# Fitting a helical minibinder to a bacterial EIIA domain

A histidine on a strand, flanked by loops and a largely nonpolar helix face, marked the binding site on the target, a bacterial PTS EIIA type-2 domain-containing protein. A 90-residue minibinder lay against this surface, mainly through its first two helices. Every structure and outcome described here was computed, and none was measured.

Target sequence: MRLEEILAVDAIEVNIGVKDKSELLARMVELAAKSGRVNNREEVLKDIIERERLMSTGIGKGIALPHAKTNGVDDTVGSFVILRDVLDFESLDGEPVKLAFMLLGREANVGLHLRILSKISRILNDDEYKERILSMGSGMELIDFFKNLEEEE

Starting binder: SEVERLKRDVRRFLRKLRRLKRRAEREEGEGSDDYYYALFMLVNVNKNGAEDFLERAEETDDEDDAEEYRELYEETMEKYEESKEEYESF

Modelled complex:
């Protein structure tokens, strides 16, 4: 699975301005909906909020990976943001979040979703890649970056 | 103190995550979807936490704080190794 297959250019926002975690999650659902795979935005938002409430999806080092199983999507879809201002996400290490990748999918595809989450986690935890991503000015730059990384594998 | 509060919050966070993992195991079995999602979170959160706490231990001028950060590092590193071994078996 290539990241570009589940992450549309329109589902990426660099320099997003939000005031709190609730707004971030809602904005990321709206971004994911631009790929045309979201059939019920309210159900998706409910499911992502319920998942996040159980346990923060902040993985530390300024990264969050909000994710949920939801019937509100037709197929696996993601969204990606670079935050204008860091945001408290209740991460274990206490570090506020600067990058977030949201993954939404149906229950039948958990193995695929774990592979996607593992791939994005490895990329974002690489300090050199993280610095390059943080300097990007458009969603197209991010998509091209992911394409190039996946071609080198 | 700030580091003592962080230690308390870290321990609460990890206990909650382990409870999620155990609940998924009881309700859906060890190979369940929710079990694997919790395991993924344990691996990543503990790895990144350990790296951050070690860095804080090296940067602080306060030896008592440094010792507390090293204790956090060891605690999270132990949990990382446990969860990593299990996750990689799948």
């Amino acid at each position: 699975m290539r990241l570009e297959e589940i992450l549309a250019v329109d589902a990426i926002e660099v320099n997003i301005g939000v005031k709190d975690k609730s707004e971030l999650l809602a904005r990321m659902v709206e971004l994911a909906a631009k790929s045309g795979r979201v059939n019920n935005r309210e159900e998706v938002l409910k499911d992502i909020i319920e998942r996040e409430r159980l346990m923060s999806t902040g993985i530390g080092k300024g990264i969050a990976l909000p994710h949920a199983k939801t019937n509100g999507v037709d197929d696996t879809v993601g969204s990606f943001v670079i935050l204008r201002d860091v945001l408290d996400f209740e991460s274990l290490d206490g570090e506020p979040v600067k990058l977030a990748f949201m993954l939404l999918g149906r229950e039948a595809n958990v193995g695929l979703h774990l592979r996607i989450l593992s791939k994005i986690s490895r990329i974002l935890n690489d300090d050199e890649y993280k610095e390059r991503i943080l300097s990007m000015g458009s969603g197209m730059e991010l998509i091209d970056f992911f394409k190039n990384l996946e071609e080198e594998e | 103190s700030e580091v003592e509060r962080l230690k308390r919050d870290v321990r609460r966070f990890l206990r909650k995550l382990r409870r999620l993992k155990r609940r998924a195991e009881r309700e859906e079995g060890e190979g369940s979807d929710d079990y694997y999602y919790a395991l993924f979170m344990l691996v990543n959160v503990n790895k990144n936490g350990a790296e951050d706490f070690l860095e804080r231990a090296e940067e602080t001028d306060d030896e008592d704080d440094a010792e507390e950060y090293r204790e956090l590092y060891e605690e999270t590193m132990e949990k990382y190794e446990e969860s990593k071994e299990e996750y990689e078996s799948f």

Each variant was made from the working design, the best binder up to that point, and compared with it.

## Around the target's M55 and H67

The change L17M, in binder helix 1, was predicted to be tolerated. Leucine and methionine both rested against target M55, which suggested that either nonpolar side chain could cover this loop residue. With no clear gain, the working design kept L17.

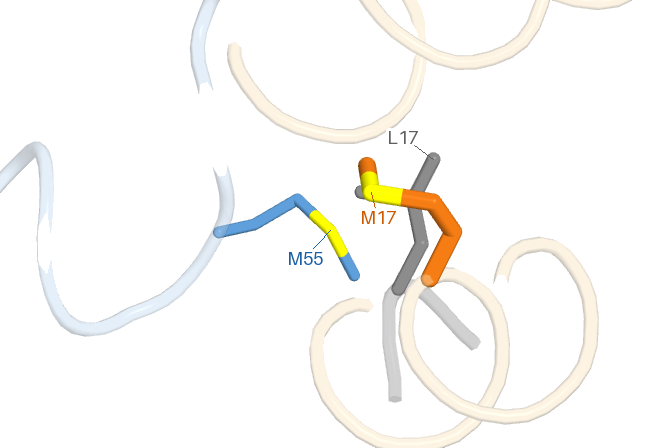
L17M beside target M55, with the old side chain in gray, the new one in orange and the target in blue. Here and below, any dashes link polar atoms that lie close in one sampled model; some don't hold up in repeat predictions, and the text doesn't count them.

With Y37L, in helix 2, predicted binding was reduced. The tyrosine had touched target H67, K69, V110, H113, L114 and L117 and formed a hydrogen bond with H113, whereas leucine reached only V110 and L114. The smaller side chain apparently could not span the gap between strand and helix, and Y37 stayed.

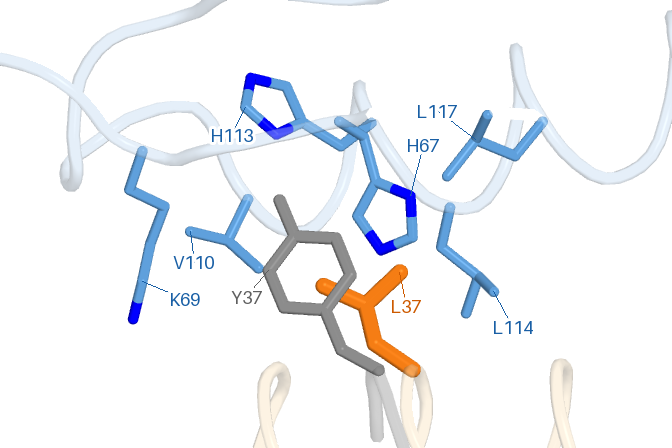
Y37L among target H67, K69, V110, H113, L114 and L117.

Combining D34S and F53R in helix 2 left predicted binding essentially unchanged. Serine gave up the aspartate's salt bridge to target K69 and only grazed that lysine. Position 53 made no lasting target contact in either form, although binder R56 gained a salt bridge to target E95. Loss and gain may have cancelled, or both may have mattered little. Neither change was kept.

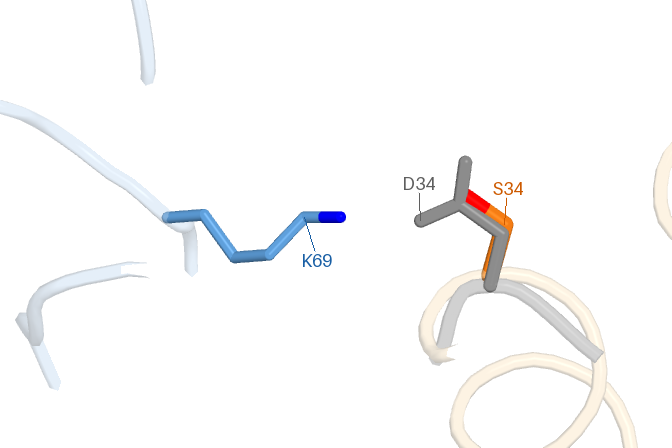
D34S next to target K69.

R23A, in helix 1, was predicted to be tolerated. The arginine had merely brushed target L54, so little seemed to be lost when alanine fell out of contact. The working design remained as it was.

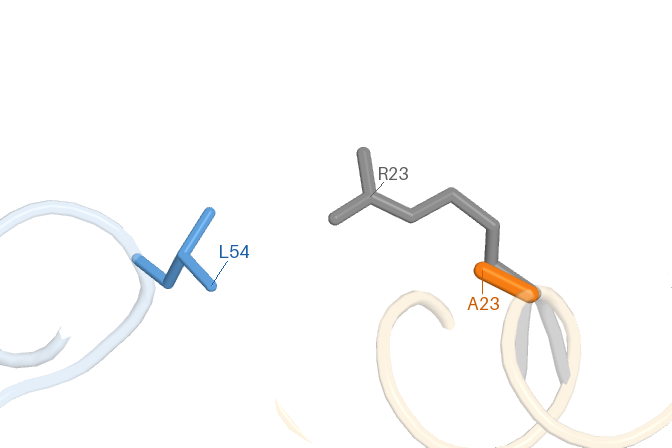
R23A near target L54.

Computed binding went down with M41H in helix 2. Methionine had fitted against target T57, I59 and H67. Histidine still met T57 and H67 and formed hydrogen bonds with R51 and H67, but it lost I59. The new polar bonds probably did not repay the loss of flexible, nonpolar packing, and M41 was retained.

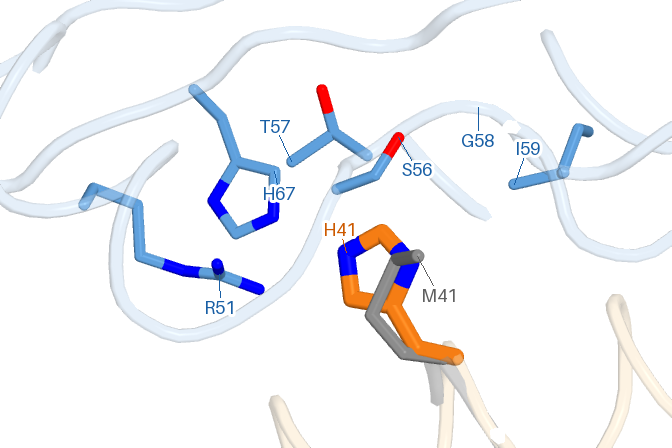
M41H with target R51, T57, I59 and H67.

D33A, in helix 2, was predicted to be advantageous. The aspartate had placed its negative charge near target E107, and alanine removed that charge while preserving contact with V110. Relief of repulsion was the likely benefit, even though binder E28 now approached E107 and binder F40 lost contact with target L114. This variant became the working design.

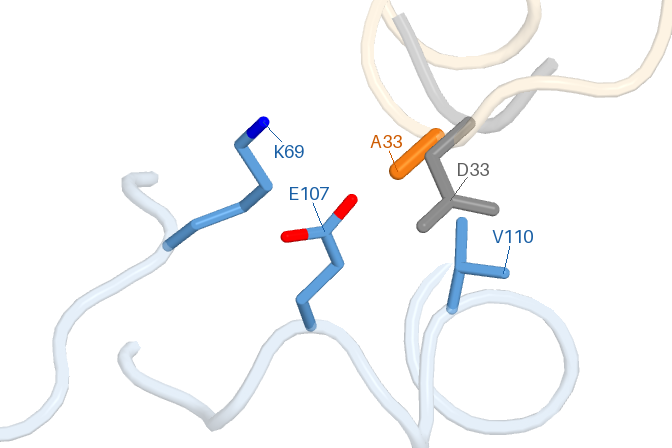
D33A with target K69, E107 and V110.

## The target loop bearing L92

The V45M variant, altered in helix 2, was predicted to bind far more weakly. Valine and methionine both contacted target I59 and L92, so the contacts alone did not explain the drop. The longer side chain may have crowded the space between the two target loops. The change was discarded.

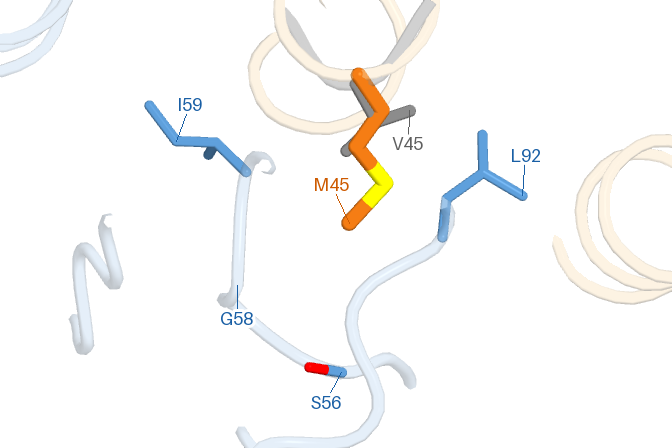
V45M with target S56, G58, I59 and L92.

F13E, in helix 1, was predicted to be severely damaging. The phenylalanine had lain across target M55, S91 and L92. Glutamate held only L92, and binder V10 lost its own contact with that leucine. Replacing a broad ring with a carboxylate probably left nonpolar surface uncovered and put a charge in unsuitable surroundings. F13 stayed.

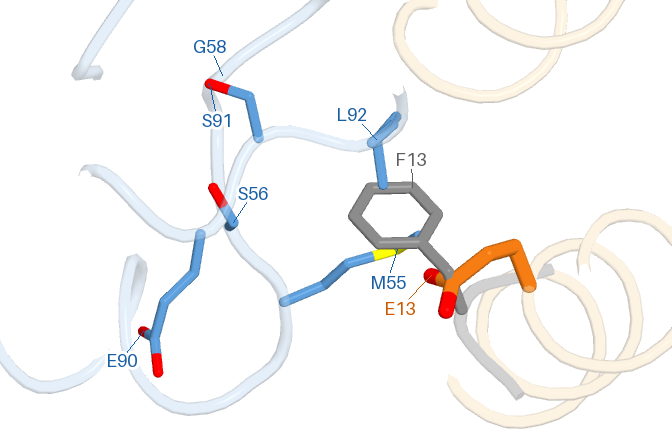
F13E with target M55, S56, E90, S91 and L92.

Predicted binding was improved by D52I in helix 2. The aspartate had sat close to the acidic target residues D93 and E95, while isoleucine touched D93 without bringing a charge. As at position 33, removing a carboxylate from an acidic neighborhood was a plausible cause. Binder F13 also gained contact with target S56, and I52 joined A33 in the working design.

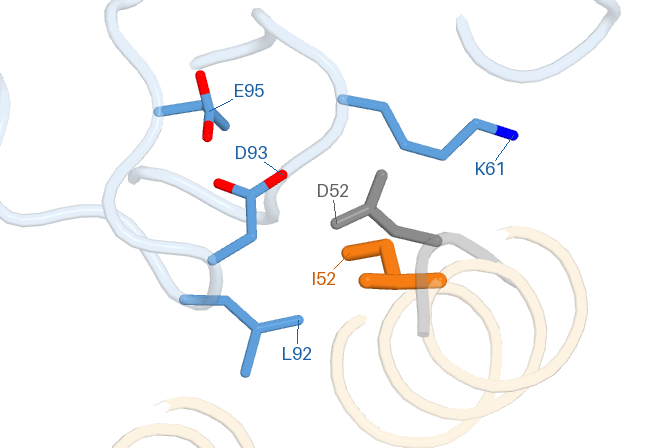
D52I with target K61, L92, D93 and E95.

Computed binding went up with D9N in helix 1. Aspartate had scarcely reached target L92, but asparagine formed hydrogen bonds to the backbone of S91 and L92. An amide can donate hydrogen bonds where a charged carboxylate cannot, which may have suited this loop. Elsewhere, binder L6 gained contact with target D93, and binder V45 lost target I59. N9 was carried forward.

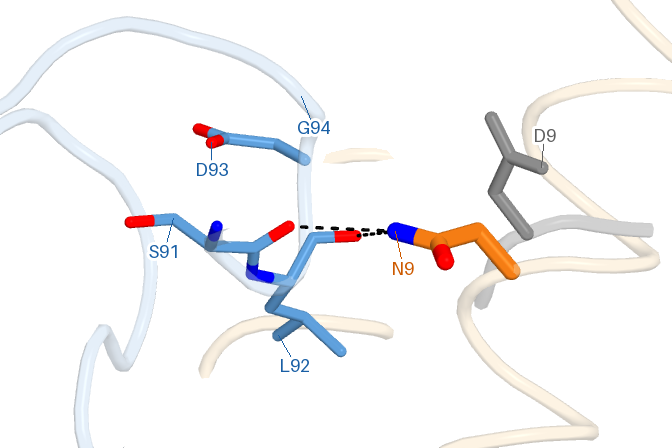
D9N beside target S91, L92, D93 and G94.

## The middle of the site and the target's L114 helix

Y37N, in helix 2, was predicted to be damaging. Asparagine formed hydrogen bonds with target R51 and H67 but gave up the tyrosine's contacts with V110, H113, L114 and L117. Binder L20 also parted from target L54 and binder F40 from target L65, and a salt bridge that binder E28 had by then made with target K69 disappeared. Taken with Y37L, this suggested a need for tyrosine's reach, although neither variant separated the role of the ring from that of the hydroxyl. Y37 was kept.

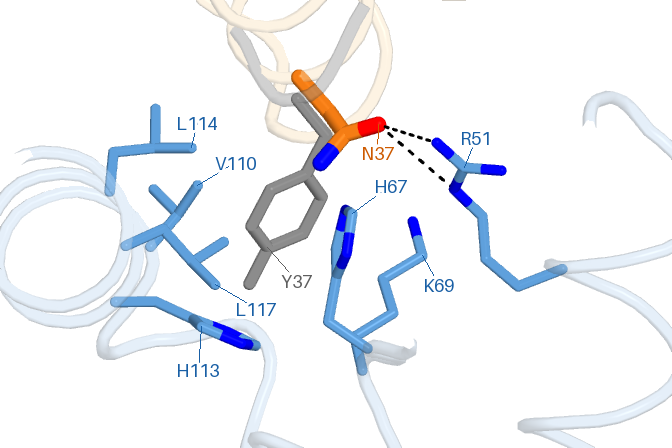
Y37N among target R51, H67, V110, H113, L114 and L117.

Together, F13T in helix 1 and M41L in helix 2 sharply reduced predicted binding. Threonine still touched target M55 and L92 but lost S56 and S91, while leucine retained T57 and H67 but lost I59. Binder N44 picked up I59, yet binder N9 lost its hydrogen bonds to the target backbone and binder L6 left target D93. Loss of the ring would be consistent with the F13E result, but the damage could not be assigned to either change alone. Both were dropped.

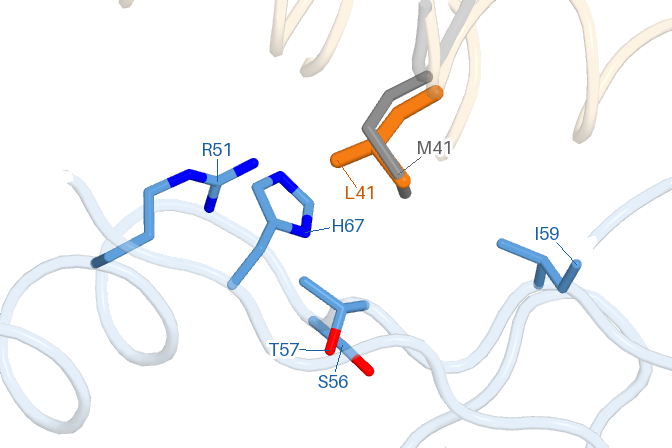
M41L with target R51, S56, T57, I59 and H67.

The variant pairing Y36L with V45S, both in helix 2, was predicted to bind more tightly. Each smaller side chain kept its target partner, L114 for position 36 and L92 for position 45. In helix 1, L14 came into contact with target L92 and L20 with target M55. Meanwhile, hydrogen bonds to the target backbone were lost, from binder N9 to S91 and L92 and from binder Y87 to L114. Less bulk may have let the helices settle more comfortably, an idea consistent with V45M, but neither change was tested alone. Both entered the working design.

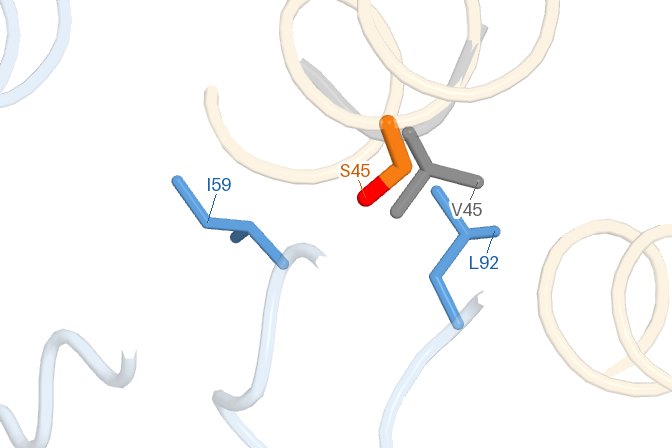
V45S with target I59 and L92.

Predicted binding was about the same after L14M in helix 1 and Y87F in helix 3. Methionine made only glancing contact with target L92, where leucine had packed. Phenylalanine settled against target L114, whereas tyrosine had only skimmed L114 and S118. One shift may have offset the other, and the pair was not adopted.

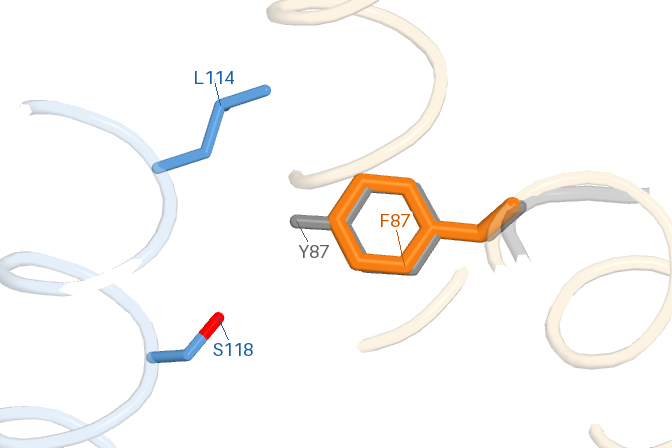
Y87F beside target L114 and S118.

N44Q, in helix 2, was predicted to be tolerated. Glutamine preserved the hydrogen bond to target S121 and added packing against it, without evident benefit. Either amide seemed able to serve this serine, and N44 remained.

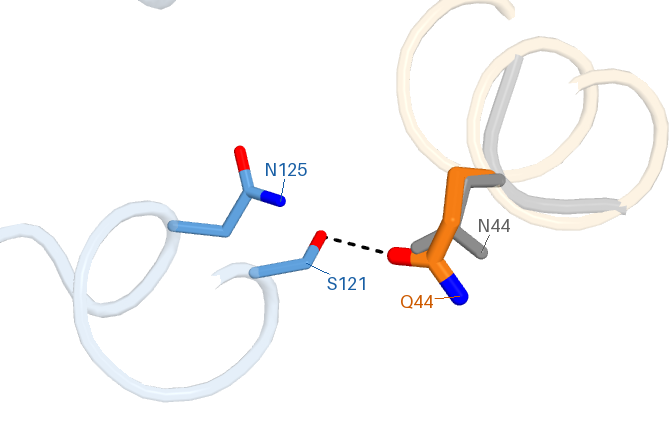
N44Q with target S121 and N125.

## The interface as a whole

The best design overall carried D9N, D33A, Y36L, V45S and D52I. It was predicted to bind far more tightly than the starting binder, and its interface was modelled with confidence.

Final binder: SEVERLKRNVRRFLRKLRRLKRRAEREEGEGSADYLYALFMLVNSNKNGAEIFLERAEETDDEDDAEEYRELYEETMEKYEESKEEYESF

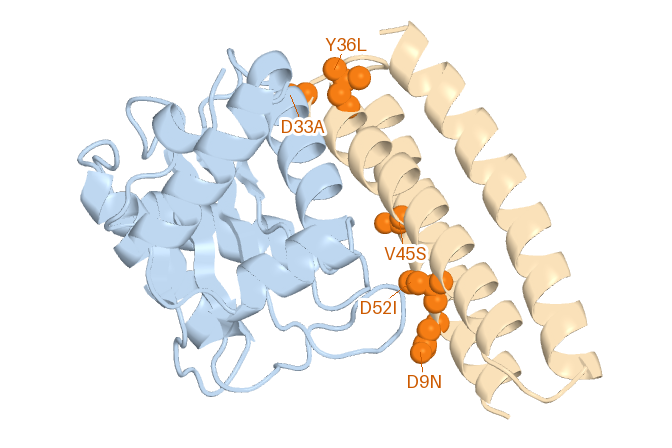
The final complex, with the target in pale blue, the binder in pale orange and the side chains that differ from the start as orange spheres.

The predictions favored an interface built on binder F13, Y37 and M41: an aromatic ring across target M55 and L92, a tyrosine reaching from H67 to the H113 helix, and a flexible nonpolar chain against T57, I59 and H67. Every variant that replaced any of them had weaker predicted binding, even when new hydrogen bonds formed. Binder F40 on the target helix, N48 at I59 and N125, and E51 at K61 also made contacts, but their preferences went untested.

Around this core, the predictions favored uncharged side chains near the target's acidic loops: alanine at binder position 33, isoleucine at 52 and asparagine at 9. They also favored leucine at 36 and serine at 45 as a pair, while accepting leucine or methionine at 17 and either amide at 44. They argued against carboxylates near target D93, E95 and E107, shorter side chains at binder position 37, histidine at 41 and, most strongly among single changes, a negative charge at 13 or a long side chain at 45.